User: How does this 84-residue minibinder sit on its target, the Helicobacter enzyme 2-amino-4-hydroxy-6-hydroxymethyldihydropteridine pyrophosphokinase?

Target: MNLSMKYFPYIQRYPKYAKNIAILGIGSNLGNCLQILHNLFITLTNHRKIHIYSTSYIYKNVAFGYTKQPDFYNTSIILTTNMCVRSMFALIFYLERKFGRSRVRSFKNAPRSLDIDLIYFANMRICFKHLHLPHQDFHNRKSVLLPLRFQLGLNK

Starting design: DEEDEKYIKFLIKALRKFIEKFEKSEKNEEASEEAFFLLLEFIAGIVRFLYAMRGGDKKKRKKYRKELKEIIEELTKELFEEEQ

In silico complex, binder last:
């Protein structure tokens, strides 16, 4: 289900030009997920080399199969930057650490305070085979498509 | 300017159609990774065209129209031309 809060959804009316377009898939299911997403937006907006173009509604995925896992919160961010892809990954790793402090997870599929996927960066497709987005998650694809629907009036 | 506004409306309608078809394909487990990537390229191409339109860069607008045309053709092929 779609949720809204301050800065999600968001559209920059006069976005700053930069040569690289990036699309981030964002997930959170541990801790105060909405506050984490809010703080992520603030951190990105204050970054000198990042120009947020848009964010989507927050998509809430209910935990399935009576597991004890908390619900997933997903959103997406479209941004522009003059950073190279290597710097973008360094920023992503920094942000995941910053918001996931003391995260020694011993289990695959463990809940995460913040998970950031670089879904698209410029038209780089061939150069990043290990980054050809493990297209494992259906909701990652929805979290990319929702921002543009909102921005272009595709939402009802 | 009027032609660019009309073109943007066309692009938005096309994107909406492509997204709807892609979502149908995903529900039927027929969606392809190629179609998904082409959608991302289409979205990025629209954003680039919007920047060029606002910047008054006629040369870039012409370039991006050509790129968008090619992406539309590939998306149409990937999403709608499965028969036969």
């Amino acid at each position: 289900m779609n949720l809204s809060m301050k800065y999600f959804p968001y559209i920059q009316r006069y976005p700053k030009y930069a040569k690289n377009i990036a699309i981030l898939g964002i997930g959170s299911n541990l801790g105060n997920c909405l506050q984490i997403l809010h703080n992520l937006f603030i951190t990105l907006t204050n970054h000198r080399k990042i120009h947020i173009y848009s964010t989507s509604y927050i998509y809430k995925n209910v935990a399935f199969g009576y597991t004890k896992q908390p619900d997933f919160y997903n959103t997406s961010i479209i941004l522009t930057t003059n950073m190279c892809v290597r710097s973008m990954f360094a920023l992503i790793f920094y942000l995941e650490r910053k918001f996931g402090r003391s995260r020694v997870r011993s289990f695959k599929n463990a809940p995460r305070s913040l998970d950031i996927d670089l879904i698209y960066f410029a038209n780089m497709r061939i150069c990043f085979k290990h980054l050809h987005l493990p297209h494992q998650d259906f909701h990652n694809r929805k979290s990319v498509l929702l921002p543009l629907r909102f921005q272009l009036g595709l939402n009802k | 300017d009027e032609e660019d506004e009309k073109y943007i409306k066309f692009l938005i309608k096309a994107l909406r159609k492509f997204i709807e078809k892609f979502e149908k394909s995903e529900k039927n487990e027929e969606a392809s990774e190629e179609a998904f990537f082409l959608l991302l390229e289409f979205i990025a191409g629209i954003v680039r065209f919007l920047y060029a339109m606002r910047g008054g860069d006629k040369k870039k607008r012409k370039k991006y129209r050509k790129e968008l045309k090619e992406i539309i053709e590939e998306l149409t092929k990937e999403l709608f031309e499965e028969e036969q």

Advisor: All structures and binding outcomes here are computational estimates, with no measurement behind them. Binder helix 1 lays I12, R16, I19 and F22 along the target's R141 to L154 stretch, and its E23 forms a salt bridge with target R149. Helix 2 sets L40, A44 and V47 against a hydrophobic strand surface formed by target I21, Y53, I119 and Y120. Farther along, binder Y51 meets the target loop around P15.

User: With that design as the parent, what does I12->L + L40->D do?

Advisor: The modelled interface deteriorates sharply. In the parent, I12 touches target L152, and L40 rests on target I119 and Y120, whereas the mutant cannot be placed reliably. Burying aspartate's charge on a hydrophobic surface is the likelier cause, though the two substitutions are not separated.

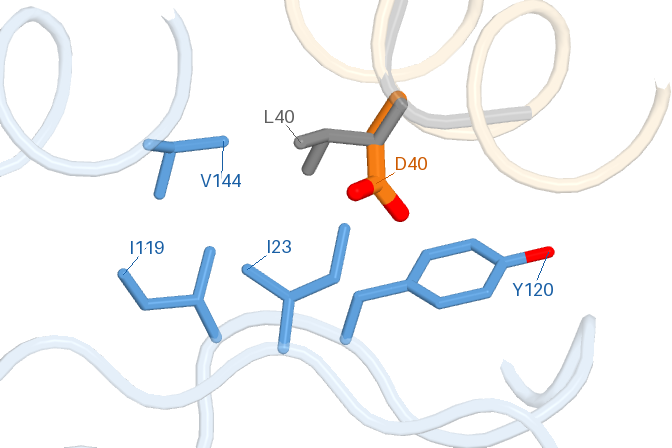
L40->D overlaid on the parent's pose near target I119 and Y120, with the old side chain gray, the new one orange and target residues blue. Only one of the repeated predictions is pictured each time, with dashes for its possible hydrogen bonds; only those that persist from model to model count as bonds in the text.

User: What about V47->W in helix 2?

Advisor: The modelled interface deteriorates, so the parent stays. Valine fits against target I21 and Y53, and with tryptophan no dependable pose emerges. The large ring system probably needs more room than this site offers.

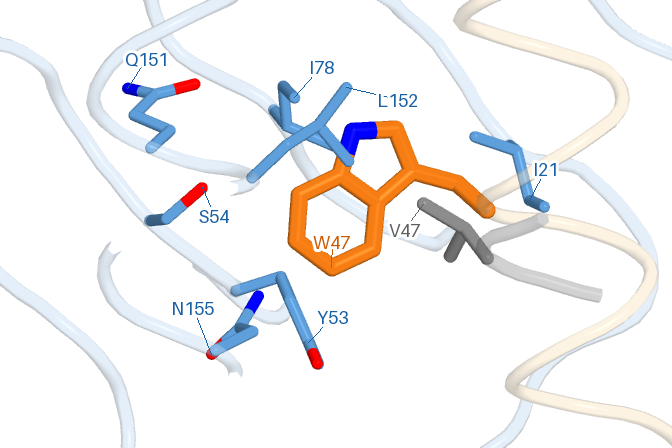
V47->W with target I21, Y53, I78 and L152.

User: How does R16->M + E34->R fare?

Advisor: The modelled interface is essentially unchanged, and neither substitution is kept. Binder position 16 leaves target L154 and only grazes R149, while position 34 loses its salt bridge to target R125. Neither original contact seems essential.

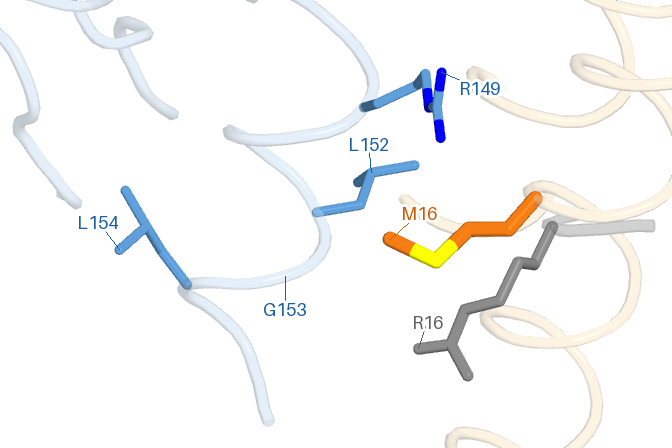
R16->M near target R149, L152 and L154.

User: And E23->L, in helix 1?

Advisor: The modelled interface improves, and this mutant becomes the parent. Glutamate's salt bridge to target R149 gives way to leucine packing against target K142, L145 and L146. Covering two leucines and the hydrocarbon stem of a lysine is apparently worth more here than the charge pair.

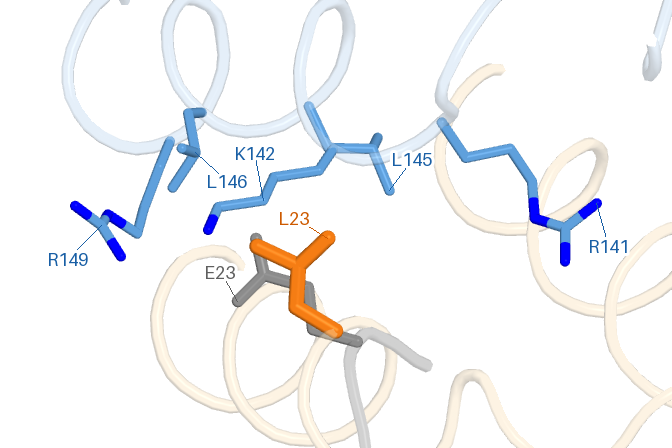
E23->L beside target K142, L145, L146 and R149.

User: What happens with L50->R?

Advisor: It improves the modelled interface and is carried forward. Leucine, late in helix 2, hardly reaches target Y53, while arginine hydrogen-bonds to the backbone of target L152. Its length and polar tip plausibly suit this edge of the site. Elsewhere, binder E29 gains a salt bridge with target R141, and binder R54 leaves target P15.

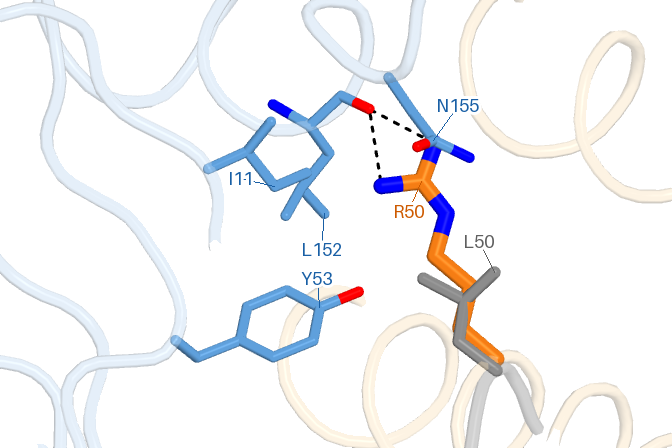
L50->R with target Y53, L152 and N155.

User: What does E20->Q do?

Advisor: The modelled interface holds steady, and E20 stays. This helix 1 glutamate only brushes target R149, and glutamine finds no lasting partner, so there seems little to gain or lose.

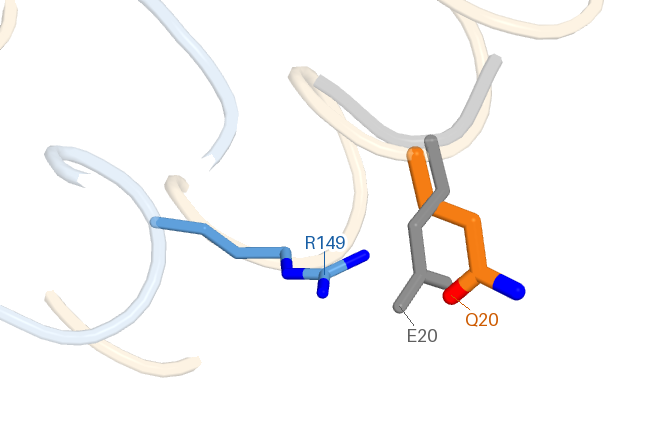
E20->Q near target R149.

User: How about F22->L + Y51->M?

Advisor: Together they improve the modelled interface, and both enter the parent. In helix 1, F22 touches target F138, R141 and L145, of which leucine keeps only L145. In helix 2, methionine retains target P15 and T80 but gives up tyrosine's other packing and its hydrogen bonds to target T80 and the K16 backbone.

Binder I19, L23 and F37 gain packing on target L148, L145 and F128 respectively, while binder E29 loses its salt bridge and L39 its contact with target L145. Slimmer side chains may let the helices settle better, but neither substitution can be credited alone.

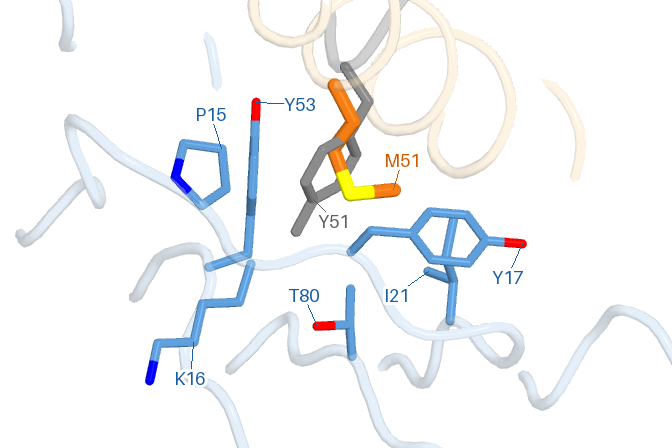
Y51->M among target P15, K16, Y17 and T80.

User: What comes of E20->F + E34->W?

Advisor: There is no appreciable change in the modelled interface, so the parent stands. Binder position 20 loses its contact with target R149. Position 34, which has no stable partner in this parent, reaches target F128 and L131 as tryptophan. That extra peripheral packing brings the pair no net benefit.

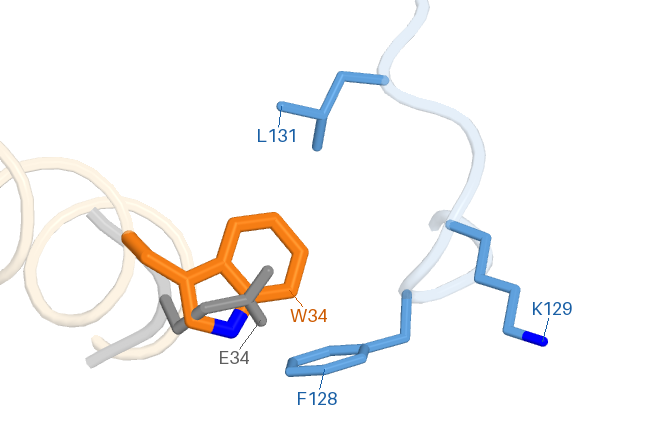
E34->W near target F128, K129 and L131.

User: And E34->W + A44->M?

Advisor: The modelled interface deteriorates severely. W34 touches target L131, and M44 meets target I21 and Y120 just as alanine does, but the binder shifts. Its R48 comes off target I21 and its M51 off target T80. Since W34 is tolerated in the previous mutant, the likely cause is methionine wedging into a space suited to a methyl group.

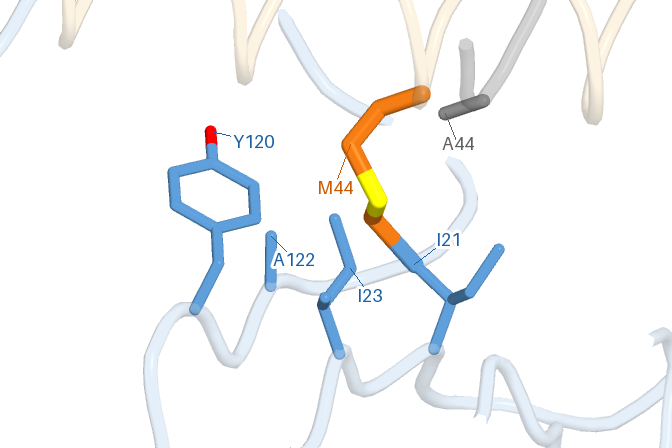
A44->M with target I21, I23, Y120 and A122.

User: What is the result of E20->Y + I43->F?

Advisor: A large deterioration of the modelled interface. Y20 loses glutamate's contact with target R149. In helix 2, F43 keeps target L148 but trades I23 for I78 and L152, while binder I12, R16 and I19 each lose a target contact. Position 20 accepts other replacements, which suggests that the ring at 43 is disturbing the seating of helix 1.

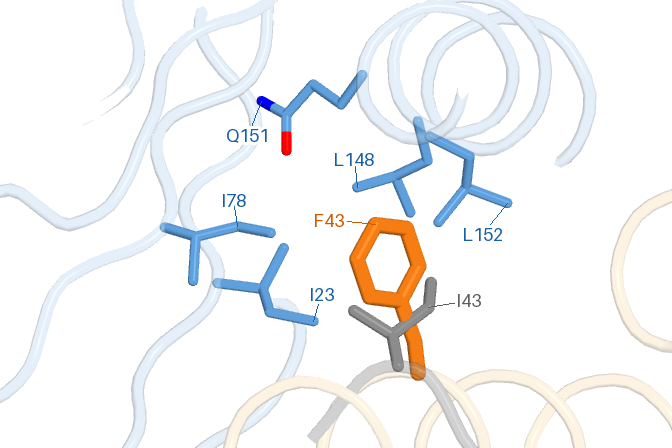
I43->F among target I23, I78, L148 and L152.

User: How does F37->W + R54->Q compare with the parent?

Advisor: The modelled interface improves, and both helix 2 substitutions are kept. F37 touches target F128 in the parent, whereas tryptophan lies against target Y120 and R125, where a broad ring can suit both an aromatic neighbor and an arginine. Q54 keeps arginine's contact with target Y14 but not P15, and binder M51 gains target Y17. Tryptophan is a plausible contributor, though its effect is not isolated.

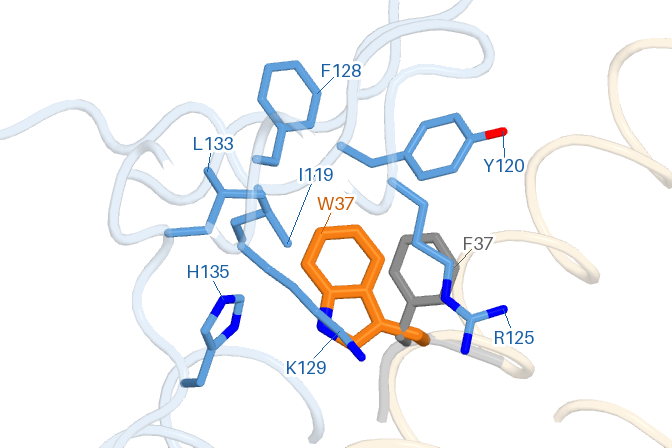
F37->W beside target Y120, R125 and F128.

User: What about L23->Y + E34->G?

Advisor: This pair makes the modelled interface deteriorate. Tyrosine keeps target K142 but touches L146 in place of L145, and glycine removes the salt bridge that E34 makes with target R125 in this parent. Poorer fit at 23 or glycine's weak helix propensity could be responsible.

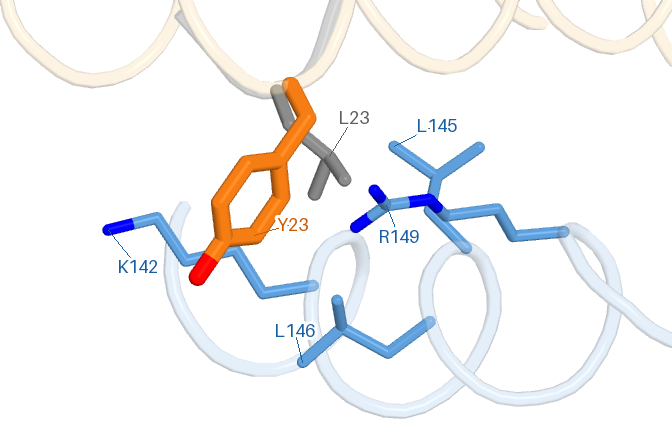
L23->Y with target K142, L145 and L146.

User: And K13->R?

Advisor: The modelled interface stays about level, and K13 remains. Lysine in helix 1 touches target L154, while arginine makes no persistent contact, suggesting that this interaction matters little.

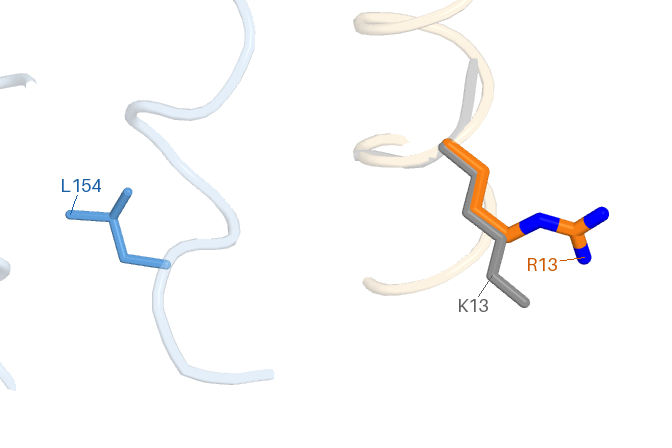
K13->R near target L154.

User: What does W37->F + R50->Y give?

Advisor: The modelled interface deteriorates. Phenylalanine still meets target Y120 and R125 and adds N123 and M124. Tyrosine stays against target Y53 but lacks the hydrogen bond that R50 now makes to it. That lost bond or the smaller ring at 37 may be the cost, and touching more residues does not compensate.

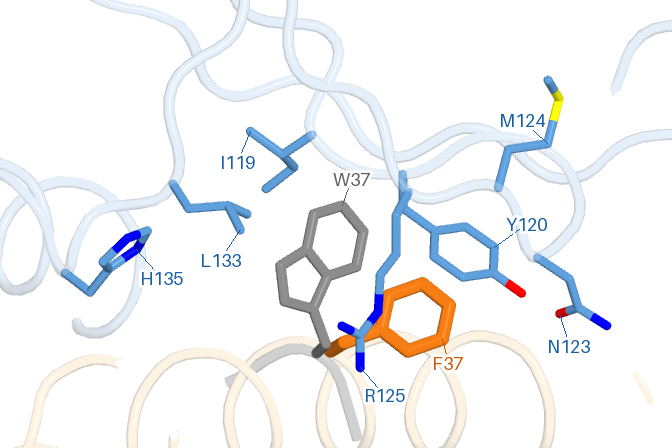
W37->F among target Y120, N123, M124 and R125.

User: How does L15->K turn out?

Advisor: It leaves the modelled interface much as it is and is not adopted. Leucine in helix 1 rests on target L152, whereas lysine hydrogen-bonds to the backbone of target L148, R149 and Q151. Those bonds may just repay the lost packing and the cost of taking a charge out of water.

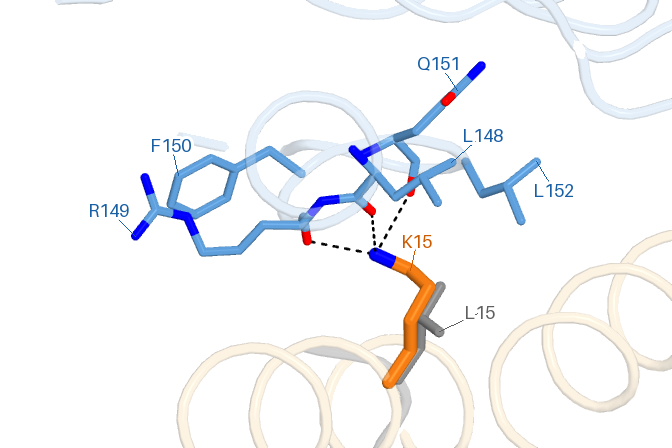
L15->K beside target L148, R149, Q151 and L152.

User: What happens with L23->W?

Advisor: Here the modelled interface deteriorates. Tryptophan keeps target K142 and reaches L146 and R149, but like tyrosine it loses L145. Binder I19 also leaves target L145, and binder R16 leaves target F150, although binder E26 gains a salt bridge to target R141. A bulky ring at 23 seems to unsettle the neighboring packing.

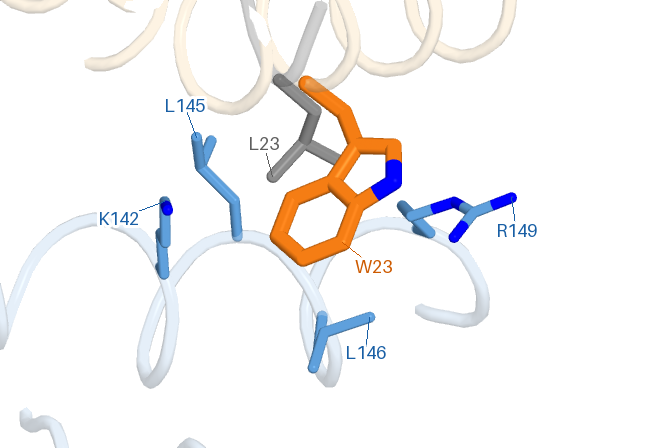
L23->W with target K142, L145, L146 and R149.

User: And F36->L + A44->L, both in helix 2?

Advisor: The modelled interface deteriorates greatly. L36 keeps target L145 but loses V144. L44 adds target I23 and A122 to alanine's partners, I21 and Y120. As with methionine, crowding at 44 is a reasonable inference, though removing the ring at 36 may also hurt.

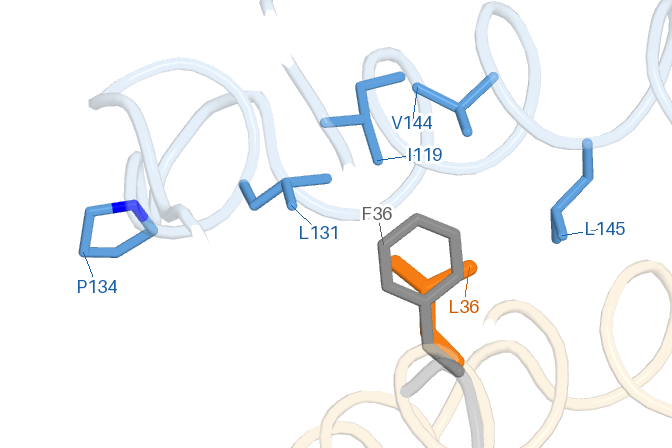
F36->L near target I119, V144 and L145.

User: What about I12->T + E29->R?

Advisor: The modelled interface is about the same, so neither is retained. Threonine keeps target G153 but loses L152 and L154, while position 29, previously without a steady partner, forms a salt bridge with target D137. The effects may cancel, or both may be small.

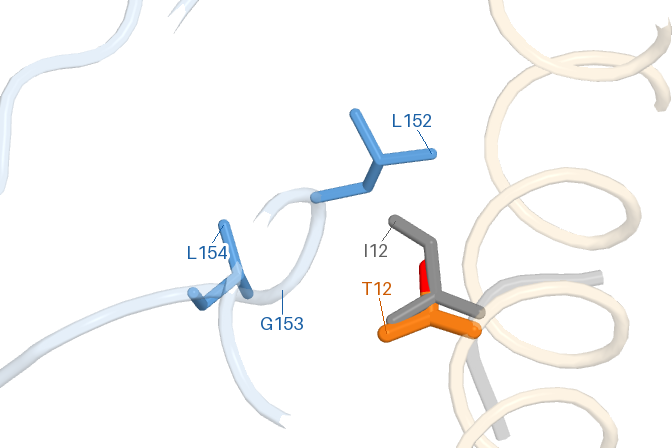
I12->T beside target L152, G153 and L154.

User: Which design is best overall, and what does this target want from a binder?

Advisor: The best carries F22->L + E23->L + F37->W + L50->R + Y51->M + R54->Q. Its interface is confidently predicted and greatly improved over the start.

Final design: DEEDEKYIKFLIKALRKFIEKLLKSEKNEEASEEAFWLLLEFIAGIVRFRMAMQGGDKKKRKKYRKELKEIIEELTKELFEEEQ

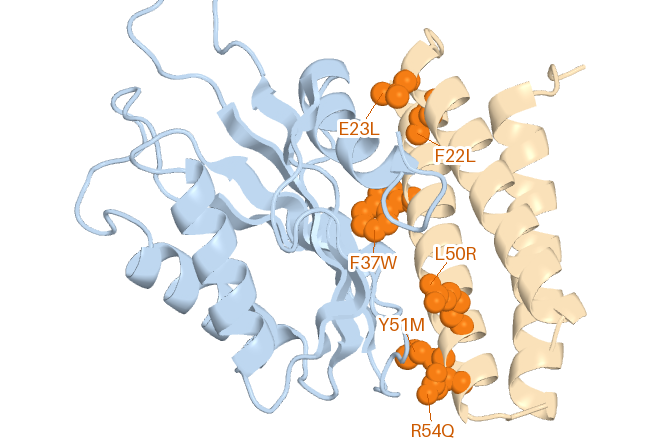
The final complex, with the target pale blue, the binder pale orange and side chains that differ from the start as orange spheres.

The predictions favor a closely fitted hydrophobic core on helix 2: L40 against target I119 and Y120, I43 against target I23 and L148, a small A44 against target I21 and Y120, and a compact V47 against target I21 and Y53. They also favor covering target L145 with binder I19, L22, L23 and F36, with leucine preferred at 23 over glutamate or a large ring.

Around that core, they favor a long hydrogen-bond donor at binder position 50, where arginine reaches target Y53 or the L152 backbone. Binder W37 by target Y120 and R125, and M51 by the target's P15 loop, also fit, although each is supported only as part of a pair. Binder positions 12, 13, 15, 16, 20, 29 and 34 tolerate at least some replacements without gain. The predictions argue against charge at 40 and added bulk at 43, 44 or 47, with only the effect at 47 seen in isolation.